# Interface mutations in a minibinder against a clostridial anti-sigma F factor antagonist

The site examined here on the anti-sigma F factor antagonist of Clostridia posed a mixed chemical problem. Its helices presented isoleucines, which can be buried against nonpolar partners, beside glycines and serines that leave the backbone exposed and charged residues that need water or a polar partner. An 82-residue helical minibinder had to accommodate all of these on a single face.

Target sequence: MGVSFETLNNTLIIKLNGELDHHSSTYIRDSIDEAILKKNPRNIIFDMSGLNFMDSSGIGVIIGRYKQITSNGGKVGIVSMKPQIKRIYEICGLKRIIPNYDSIKTAIEKL

Starting binder sequence: SPPLSPAELDKLDDEFERKLENEELNRTMRKITKEVANGGPDPDDPDAPTDAEIENLRVKMHGIYDAFFQGEGLAAMLAVLQ

A model of the two together, with the target as the first chain:
Amino acid sequence: MGVSFETLNNTLIIKLNGELDHHSSTYIRDSIDEAILKKNPRNIIFDMSGLNFMDSSGIGVIIGRYKQITSNGGKVGIVSMKPQIKRIYEICGLKRIIPNYDSIKTAIEKL
Amino acid sequence: SPPLSPAELDKLDDEFERKLENEELNRTMRKITKEVANGGPDPDDPDAPTDAEIENLRVKMHGIYDAFFQGEGLAAMLAVLQ
């Protein structure tokens, strides 16, 4: 399980690879928080193209960073969900909180 | 609304983690993930998620969001919060 970062304009792109669950969530959260502190982005995009599984701990990491970014006036998006992740996203109601886009480019234009 | 302080963010993370640490919900999420990865519903699979499990997951997660977004419900967060 890994996470990597890319900056484009004032947006931090967070690339998730593997499984975001109880075993990985603290490490992933701490890594994201360090990147946000260091880069001070207005917006974030979660790139889920490499994400194979997400449980409730993973949703907590996503929502916590959503609250952090939106509390400062920024916006959050999700791109490239695999079908199994998208099903969780829909059932768990993340769709009503954080929009998804077809690509990073589209997300940048719409954020 | 004012930005959340570092202490408020830590408290929010702790509250979410406590409410979201739920083995029943996590089991249902694993069942859903397996079902989609296997190409869709299989009524002969004894490990398939039931409609009741899926609805329980939906209701519980919406309840958690309502609690953390000041009880205003999900639709209100999208349109009318601040």
């Amino acid at each position: 399980m890994g996470v990597s970062f890319e900056t484009l304009n004032n947006t931090l792109i967070i690339k998730l690879n593997g499984e975001l669950d109880h075993h990985s969530s603290t490490y992933i959260r701490d890594s994201i928080d360090e990147a946000i502190l260091k880069k001070n982005p207005r917006n974030i995009i979660f790139d889920m193209s490499g994400l194979n599984f997400m449980d409730s701990s993973g949703i907590g990491v996503i929502i916590g960073r959503y609250k952090q970014i939106t509390s400062n006036g920024g916006k959050v998006g999700i791109v490239s969900m695999k079908p199994q992740i998208k099903r969780i996203y829909e059932i768990c109601g993340l769709k009503r909180i954080i929009p998804n886009y077809d690509s990073i480019k589209t997300a940048i234009e719409k954020l | 609304s004012p930005p959340l302080s570092p202490a408020e963010l830590d408290k929010l993370d702790d509250e979410f983690e406590r409410k979201l640490e739920n083995e029943e919900l996590n089991r249902t999420m694993r069942k859903i993930t397996k079902e989609v990865a296997n190409g869709g519903p299989d009524p002969d699979d004894p490990d398939a998620p039931t409609d009741a499990e899926i609805e329980n997951l939906r209701v519980k997660m919406h309840g958690i969001y309502d609690a953390f977004f000041q009880g205003e419900g999900l639709a209100a967060m999208l349109a009318v919060l601040q």

All structures and changes in binding described here were computed, and none was measured in the laboratory. Each mutant was built on, and compared with, the best design at that point, termed the incumbent.

In the starting model, binder helix 1 ran along the target from Ser56 to Gln68. Helix 2 covered target Phe53, Asp55 and the helix bearing Gln84 and Ile88, while helix 3 lay over a largely nonpolar patch that included target Ile59, Ile63, Ile91 and Cys92.

## Helix 1, its adjoining loop and the end of helix 3

The mutation evaluated first was E17M, and the resulting mutant was predicted to bind more tightly than the starting design. Binder Glu17, in helix 1, had only grazed target Arg29, whereas Met17 lay against target Gly60 and Val61. Binder Asp14 also gained a salt bridge to Arg29. A flexible, nonpolar side chain probably suited the shallow surface beside the glycine better than a carboxylate did. E17M was carried forward.

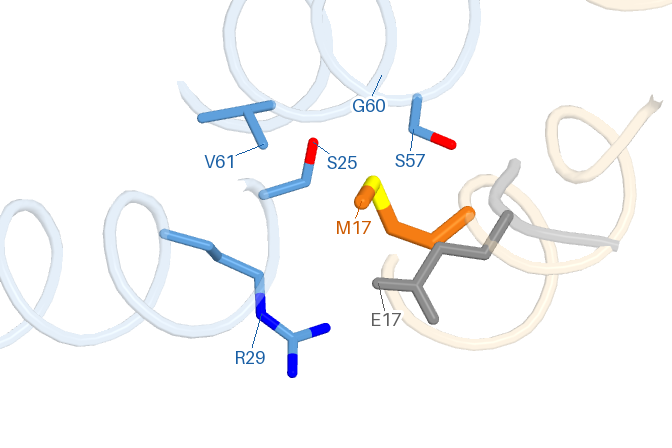
E17M is shown with the old side chain in gray, the new one in orange, and target Ser25, Arg29, Ser57, Gly60 and Val61 in blue. These views use one predicted model apiece and draw its polar contacts as dashes; the text goes by what most predictions agree on, which may be fewer bonds.

For F69L, in helix 3, the prediction was a probable loss in affinity. Binder Phe69 had contacted target Ile63, Tyr66 and Lys67; Leu69 retained only Tyr66 of these and added Ile97. Binder His62 gained a hydrogen bond to target Arg96, but binder Met29 left target Cys92. In this background, the smaller side chain may have covered the patch less completely, and the incumbent was retained.

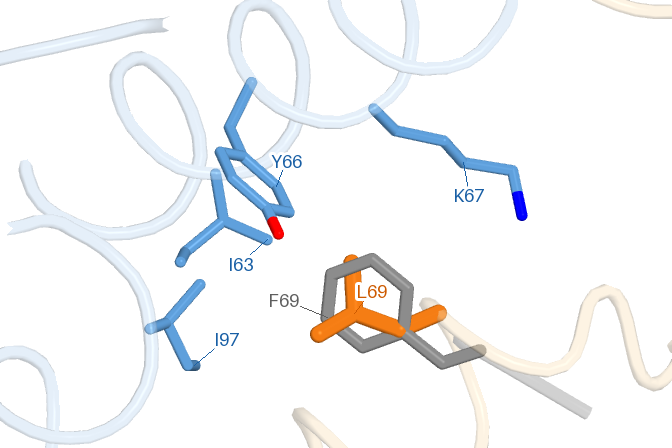
F69L is shown with target Ile63, Tyr66, Lys67 and Ile97.

The binder bearing D14W was predicted to engage the target less tightly than the incumbent. The salt bridge from Asp14 in helix 1 to target Arg29 disappeared, and the tryptophan found no stable partner. Binder Asp13 also lost its bridge to Arg29, and binder Met17 parted from target Val61. This edge of the site appeared to favor complementary charge over aromatic bulk.

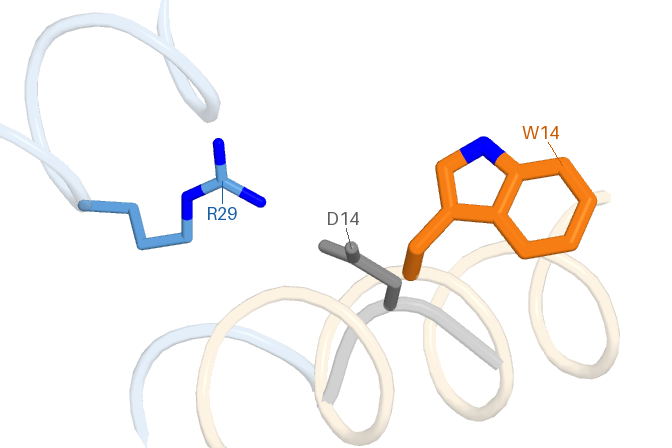
D14W is shown beside target Arg29.

Evaluation of E21D gave a mutant modelled to bind about as tightly as the incumbent. Binder Glu21, in the loop after helix 1, had only brushed target Ser57, and Asp21 made similarly marginal contact with target His22 and Ser57. Shortening a peripheral side chain while preserving its charge apparently mattered little, and Glu21 was kept.

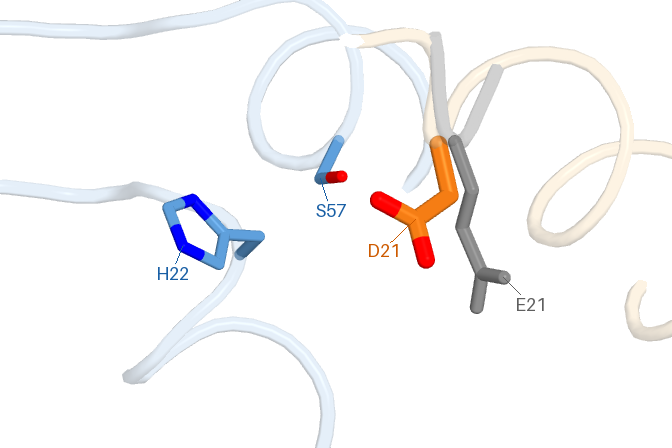
E21D is shown near target His22 and Ser57.

The computed verdict on L20N, in helix 1, was a likely loss in affinity. Like leucine, Asn20 rested against target Ser56 and hydrogen-bonded to it through the backbone. Elsewhere, binder Leu12, Met17 and Met29 lost contact with target Lys67, Val61 and Ile59, respectively, although Met29 reached target Phe53 and binder Arg30 paired with target Glu19. The cost of partly burying a polar amide may have contributed, and Leu20 stayed.

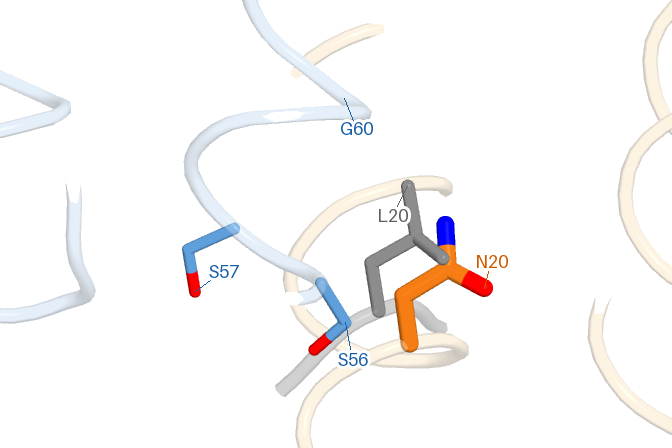
L20N is shown with target Ser56, Ser57 and Gly60.

## Helices 2 and 3 and the surface around target Phe53

The binder carrying T33Q+Y65I+F69L was predicted to engage the target more tightly than the incumbent. In helix 2, Gln33 preserved the threonine's contacts with target Phe53 and Gln84, reached Ile88 and hydrogen-bonded to the backbone of target Met54. In helix 3, Ile65 kept target Ile59 and Ile63 but gave up the tyrosine's contacts with Cys92, Gly93 and Ile97, including a hydrogen bond to the Cys92 backbone. Binder Leu69 now met target Ile63, Tyr66 and Ile97 and made a backbone hydrogen bond to Lys67, while binder His62 engaged target Cys92 and the backbone of Ile91.

The longer glutamine and a closer fit of helix 3 were both plausible contributors, but no single mutation could be credited. Because F69L had been unfavorable alone, its cost was either outweighed or altered by its companions. All three mutations were carried forward.

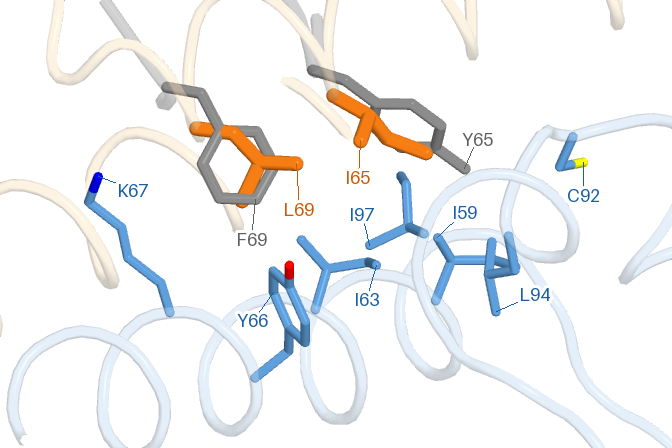
Y65I and F69L are shown with target Ile59, Ile63, Tyr66, Lys67, Cys92, Leu94 and Ile97.

When L20V+N26S+Q33W was evaluated, the result was a predicted looser binder than the incumbent. Val20 retained the leucine's interactions with target Ser56. Ser26, in helix 2, hydrogen-bonded to target Asp55 and Ser56 but lacked the asparagine's bond to the Ser56 backbone. Trp33 bonded to the backbone of target Asn52 instead of Met54 and no longer reached Ile88. Poorer pairing with the target backbone was a possible cause, although the effects could not be separated. The set was discarded.

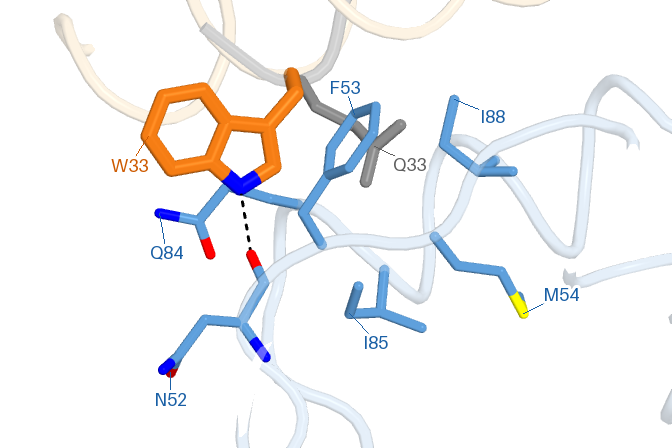
Q33W is shown with target Asn52, Phe53, Met54, Gln84, Ile85 and Ile88.

## The margins of the interface

For K19V, the calculation pointed to a probable gain in affinity. Neither lysine nor valine at this helix 1 position made a persistent contact with the target. Binder Leu12 and Met17 regained target Lys67 and Val61, respectively, while binder Phe68 lost a backbone hydrogen bond to Lys67. The residue's own contacts did not explain the gain, which may have reflected a shift in the seating of helix 1. This mutant became the incumbent.

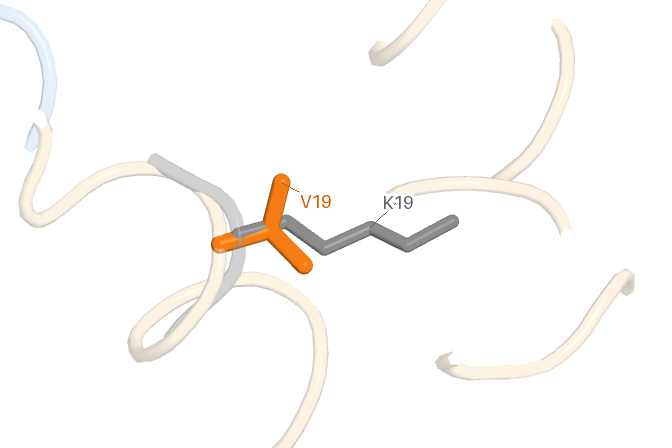
K19V is shown with no target residue close enough to be drawn.

The binder bearing E72K was expected to hold the target about as tightly as the incumbent. Position 72 lay in the loop after helix 3, and neither side chain had a lasting target partner. The charge reversal was presumably too remote to matter and was not adopted.

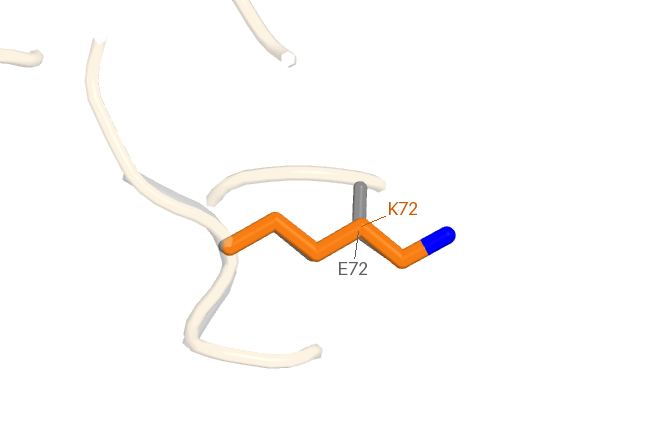
E72K is shown without target residues, none being near enough to draw.

The V36T mutant, altered in helix 2, was computed to be about as tight a binder as the incumbent. Binder Val36 had leaned against target Pro83, Gln84 and Arg87. The similarly shaped threonine stayed against Pro83 and Gln84 and hydrogen-bonded to Arg87, which also gained a salt bridge from binder Glu35. These polar interactions may have done little more than replace those with water, and Val36 was retained.

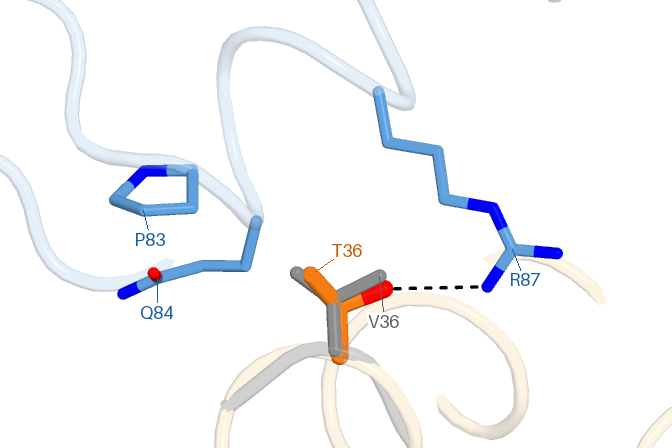
V36T is shown with target Pro83, Gln84 and Arg87.

## The target segment from Phe53 to Gly64

The prediction for L20F+R30L+Q33M was a likely drop in affinity. Phe20 kept the interactions with target Ser56 and extended to Gly60, while Leu30 in helix 2 contacted target Phe53 as arginine had. Met33 touched target Met54 but could not reproduce the glutamine's hydrogen bond to its backbone. The salt bridge between binder Asp14 and target Arg29 was also lost. Added nonpolar contact seemingly failed to repay these polar losses, although no mutation could be singled out, and none was kept.

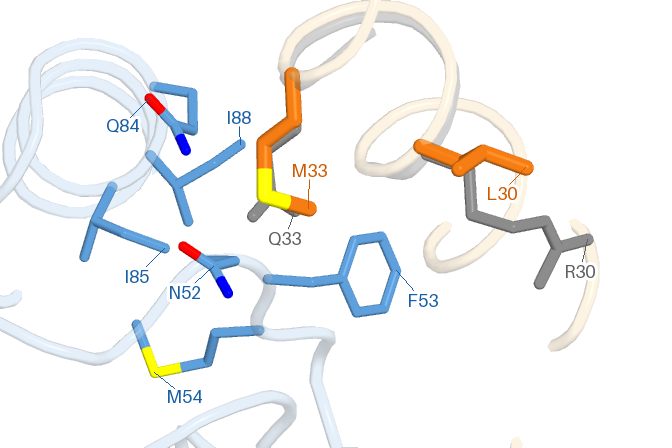
Q33M and R30L are shown with target Asn52, Phe53, Met54, Gln84, Ile85 and Ile88.

With L20A, the binder was modelled to engage the target about as tightly as the incumbent. Ala20 still touched target Ser56, though without the backbone hydrogen bond, and binder Phe16 gained contact with target Ile59. Neither that bond nor the full leucine side chain seemed essential, which suggested that the earlier asparagine had been penalized for its polarity. The incumbent was unchanged.

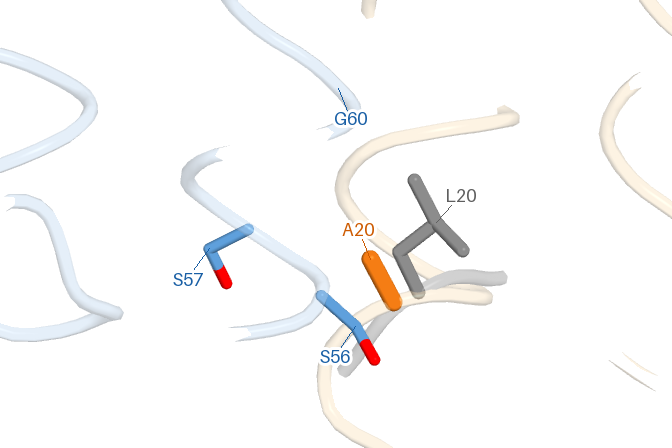
L20A is shown with target Ser56, Ser57 and Gly60.

Evaluation of L9K+F16W+L69M yielded a predicted far looser binder than the incumbent. In helix 1, Lys9 contacted target Gln68 where leucine had met Lys67, and Trp16 occupied the phenylalanine's place against target Gly60 and Ile63. Met69 kept target Tyr66 but lost Ile63, Ile97 and the backbone hydrogen bond to Lys67. Binder Asp13 and Asp14 both lost their salt bridges to target Arg29, and binder Met17 left Gly60. The larger ring, or the added positive charge near a basic surface, may have displaced helix 1, but the causes were not isolated. The set was rejected.

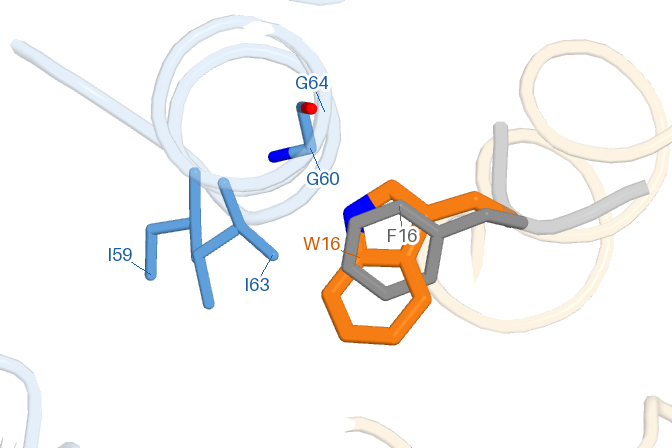
F16W is shown with target Ile59, Gly60, Ile63 and Gly64.

For L20Y, the computed outcome was a large loss in affinity. Tyr20 remained against target Ser56 without the backbone hydrogen bond, and binder His62 gained contact with target Arg96. Alanine had shed the same bond without penalty, so the contacts alone did not account for the loss. A bulky, hydroxyl-bearing ring was perhaps difficult to accommodate so close to the target helix, and Leu20 was again retained.

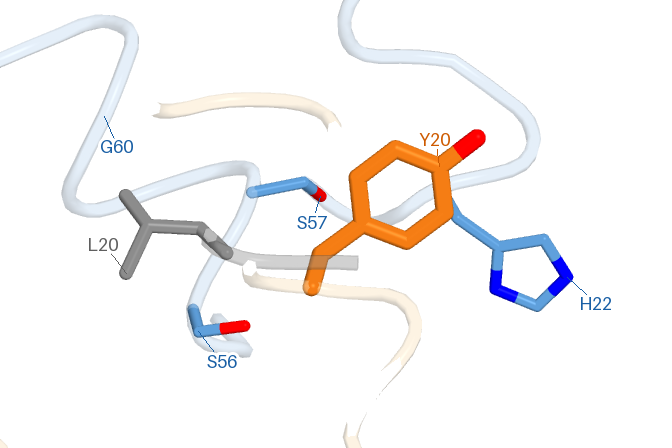
L20Y is shown with target His22, Ser56, Ser57 and Gly60.

## Across the three contacting helices

The binder bearing N26S+A37D+L57F was predicted to engage the target about as tightly as the incumbent. Ser26 hydrogen-bonded to target Asp55 in place of the asparagine's bonds to Ser56. Asp37, in helix 2, settled against target Gln84, which alanine had scarcely reached, and Phe57 in helix 3 covered target Ile91 and Cys92 as leucine had. The mutations may have been individually neutral or mutually compensating, and they were not carried forward.

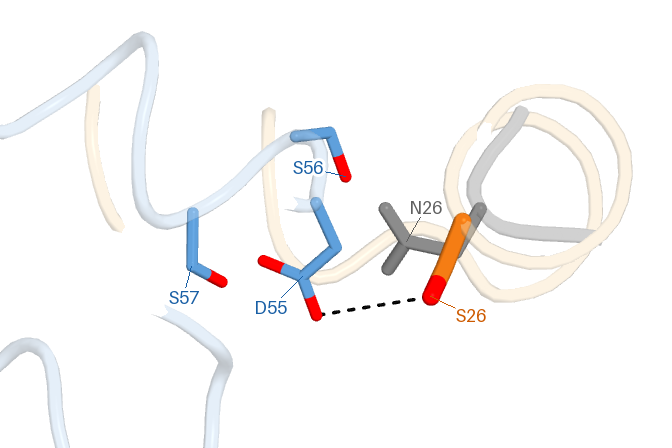
N26S is shown with target Asp55, Ser56 and Ser57.

The F68L mutant, altered in helix 3, was computed to be a much looser binder than the incumbent. Binder Phe68 had lain across target Ile63, Gly64 and Lys67, whereas Leu68 contacted Ile63, Tyr66 and Lys67 and no longer covered the glycine. Binder Leu9, Met17 and Met61 also lost contacts, and binder His62 formed hydrogen bonds to target Arg96, suggesting a shifted pose. Glycine leaves a flat patch on a helix, which an aromatic ring probably fitted better than a branched side chain. Phe68 was kept.

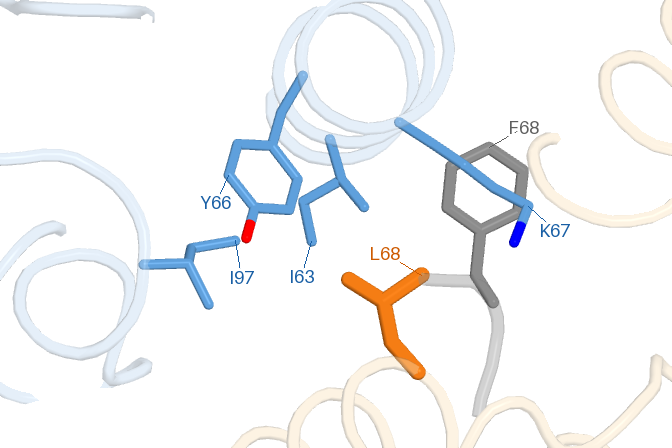
F68L is shown with the old binder laid onto the new pose, beside target Ile63, Tyr66, Lys67 and Ile97.

For M17F, the prediction indicated no real difference in affinity. Phe17 preserved the methionine's contacts with target Ser57 and Val61 and exchanged Gly60 for Arg29. Together with E17M, this suggested that the position favored a sizeable nonpolar side chain without demanding a particular shape. Met17 remained in place.

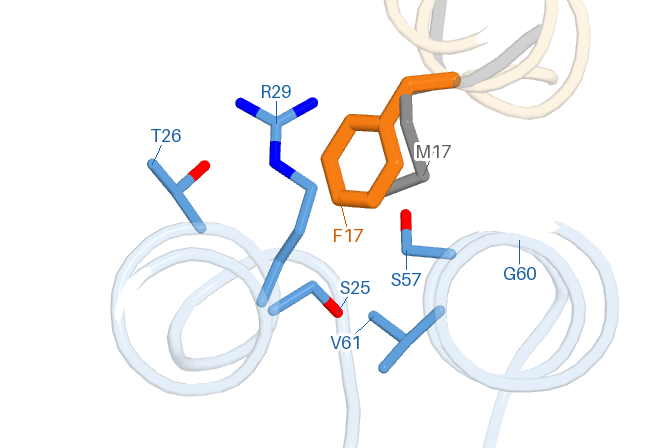
M17F is shown with target Ser25, Thr26, Arg29, Ser57, Gly60 and Val61.

The binder carrying M29S was expected to engage the target about as tightly as the incumbent. Binder Met29, in helix 2, had contacted target Asp55, Ser56 and Ile88, and serine retained only Asp55. New interactions may have offset the loss, including a salt bridge from binder Arg30 to target Asp21 and a backbone hydrogen bond from binder Leu20 to target Ser57. The mutation was not adopted.

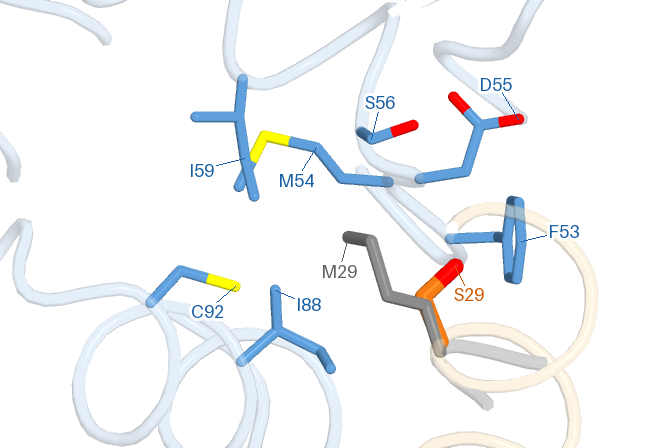
M29S is shown with target Phe53, Met54, Asp55, Ser56, Ile59, Ile88 and Cys92.

## The assembled interface

The best design overall was E17M+K19V+T33Q+Y65I+F69L. It was predicted to bind far more tightly than the starting design, and its interface was modelled with confidence.

Final binder sequence: SPPLSPAELDKLDDEFMRVLENEELNRTMRKIQKEVANGGPDPDDPDAPTDAEIENLRVKMHGIIDAFLQGEGLAAMLAVLQ

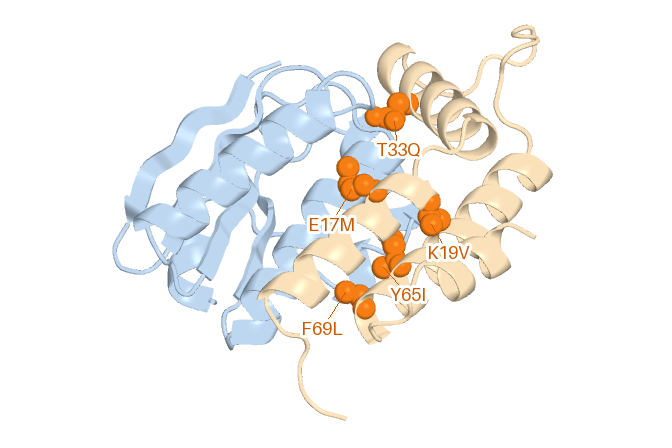
The final complex is shown with the target in pale blue, the binder in pale orange and the side chains that differ from the start as orange spheres.

The predictions favored nonpolar coverage of the target helix bearing Gly60 and Gly64, with methionine or phenylalanine at binder position 17 and phenylalanine at 68, alongside Phe16. They also favored the combination of binder Ile65 and Leu69 over the target's isoleucines with Gln33, which reached the backbone of target Met54. At the edge, binder Asp13 and Asp14 complemented target Arg29, and valine was preferred to lysine at binder position 19 despite making no lasting contact. Binder position 20 was best served by leucine or alanine, whereas positions 21, 29, 36 and 72 tolerated the substitutions tried.

The changes to avoid in the binder, according to the predictions, were tyrosine or asparagine at position 20, leucine at 68, tryptophan in place of Asp14, and Leu69 without its accompanying mutations. Sets that replaced Gln33 with a large nonpolar residue, or that combined Lys9, Trp16 and Met69, were also disfavored, although their individual members were not tested alone.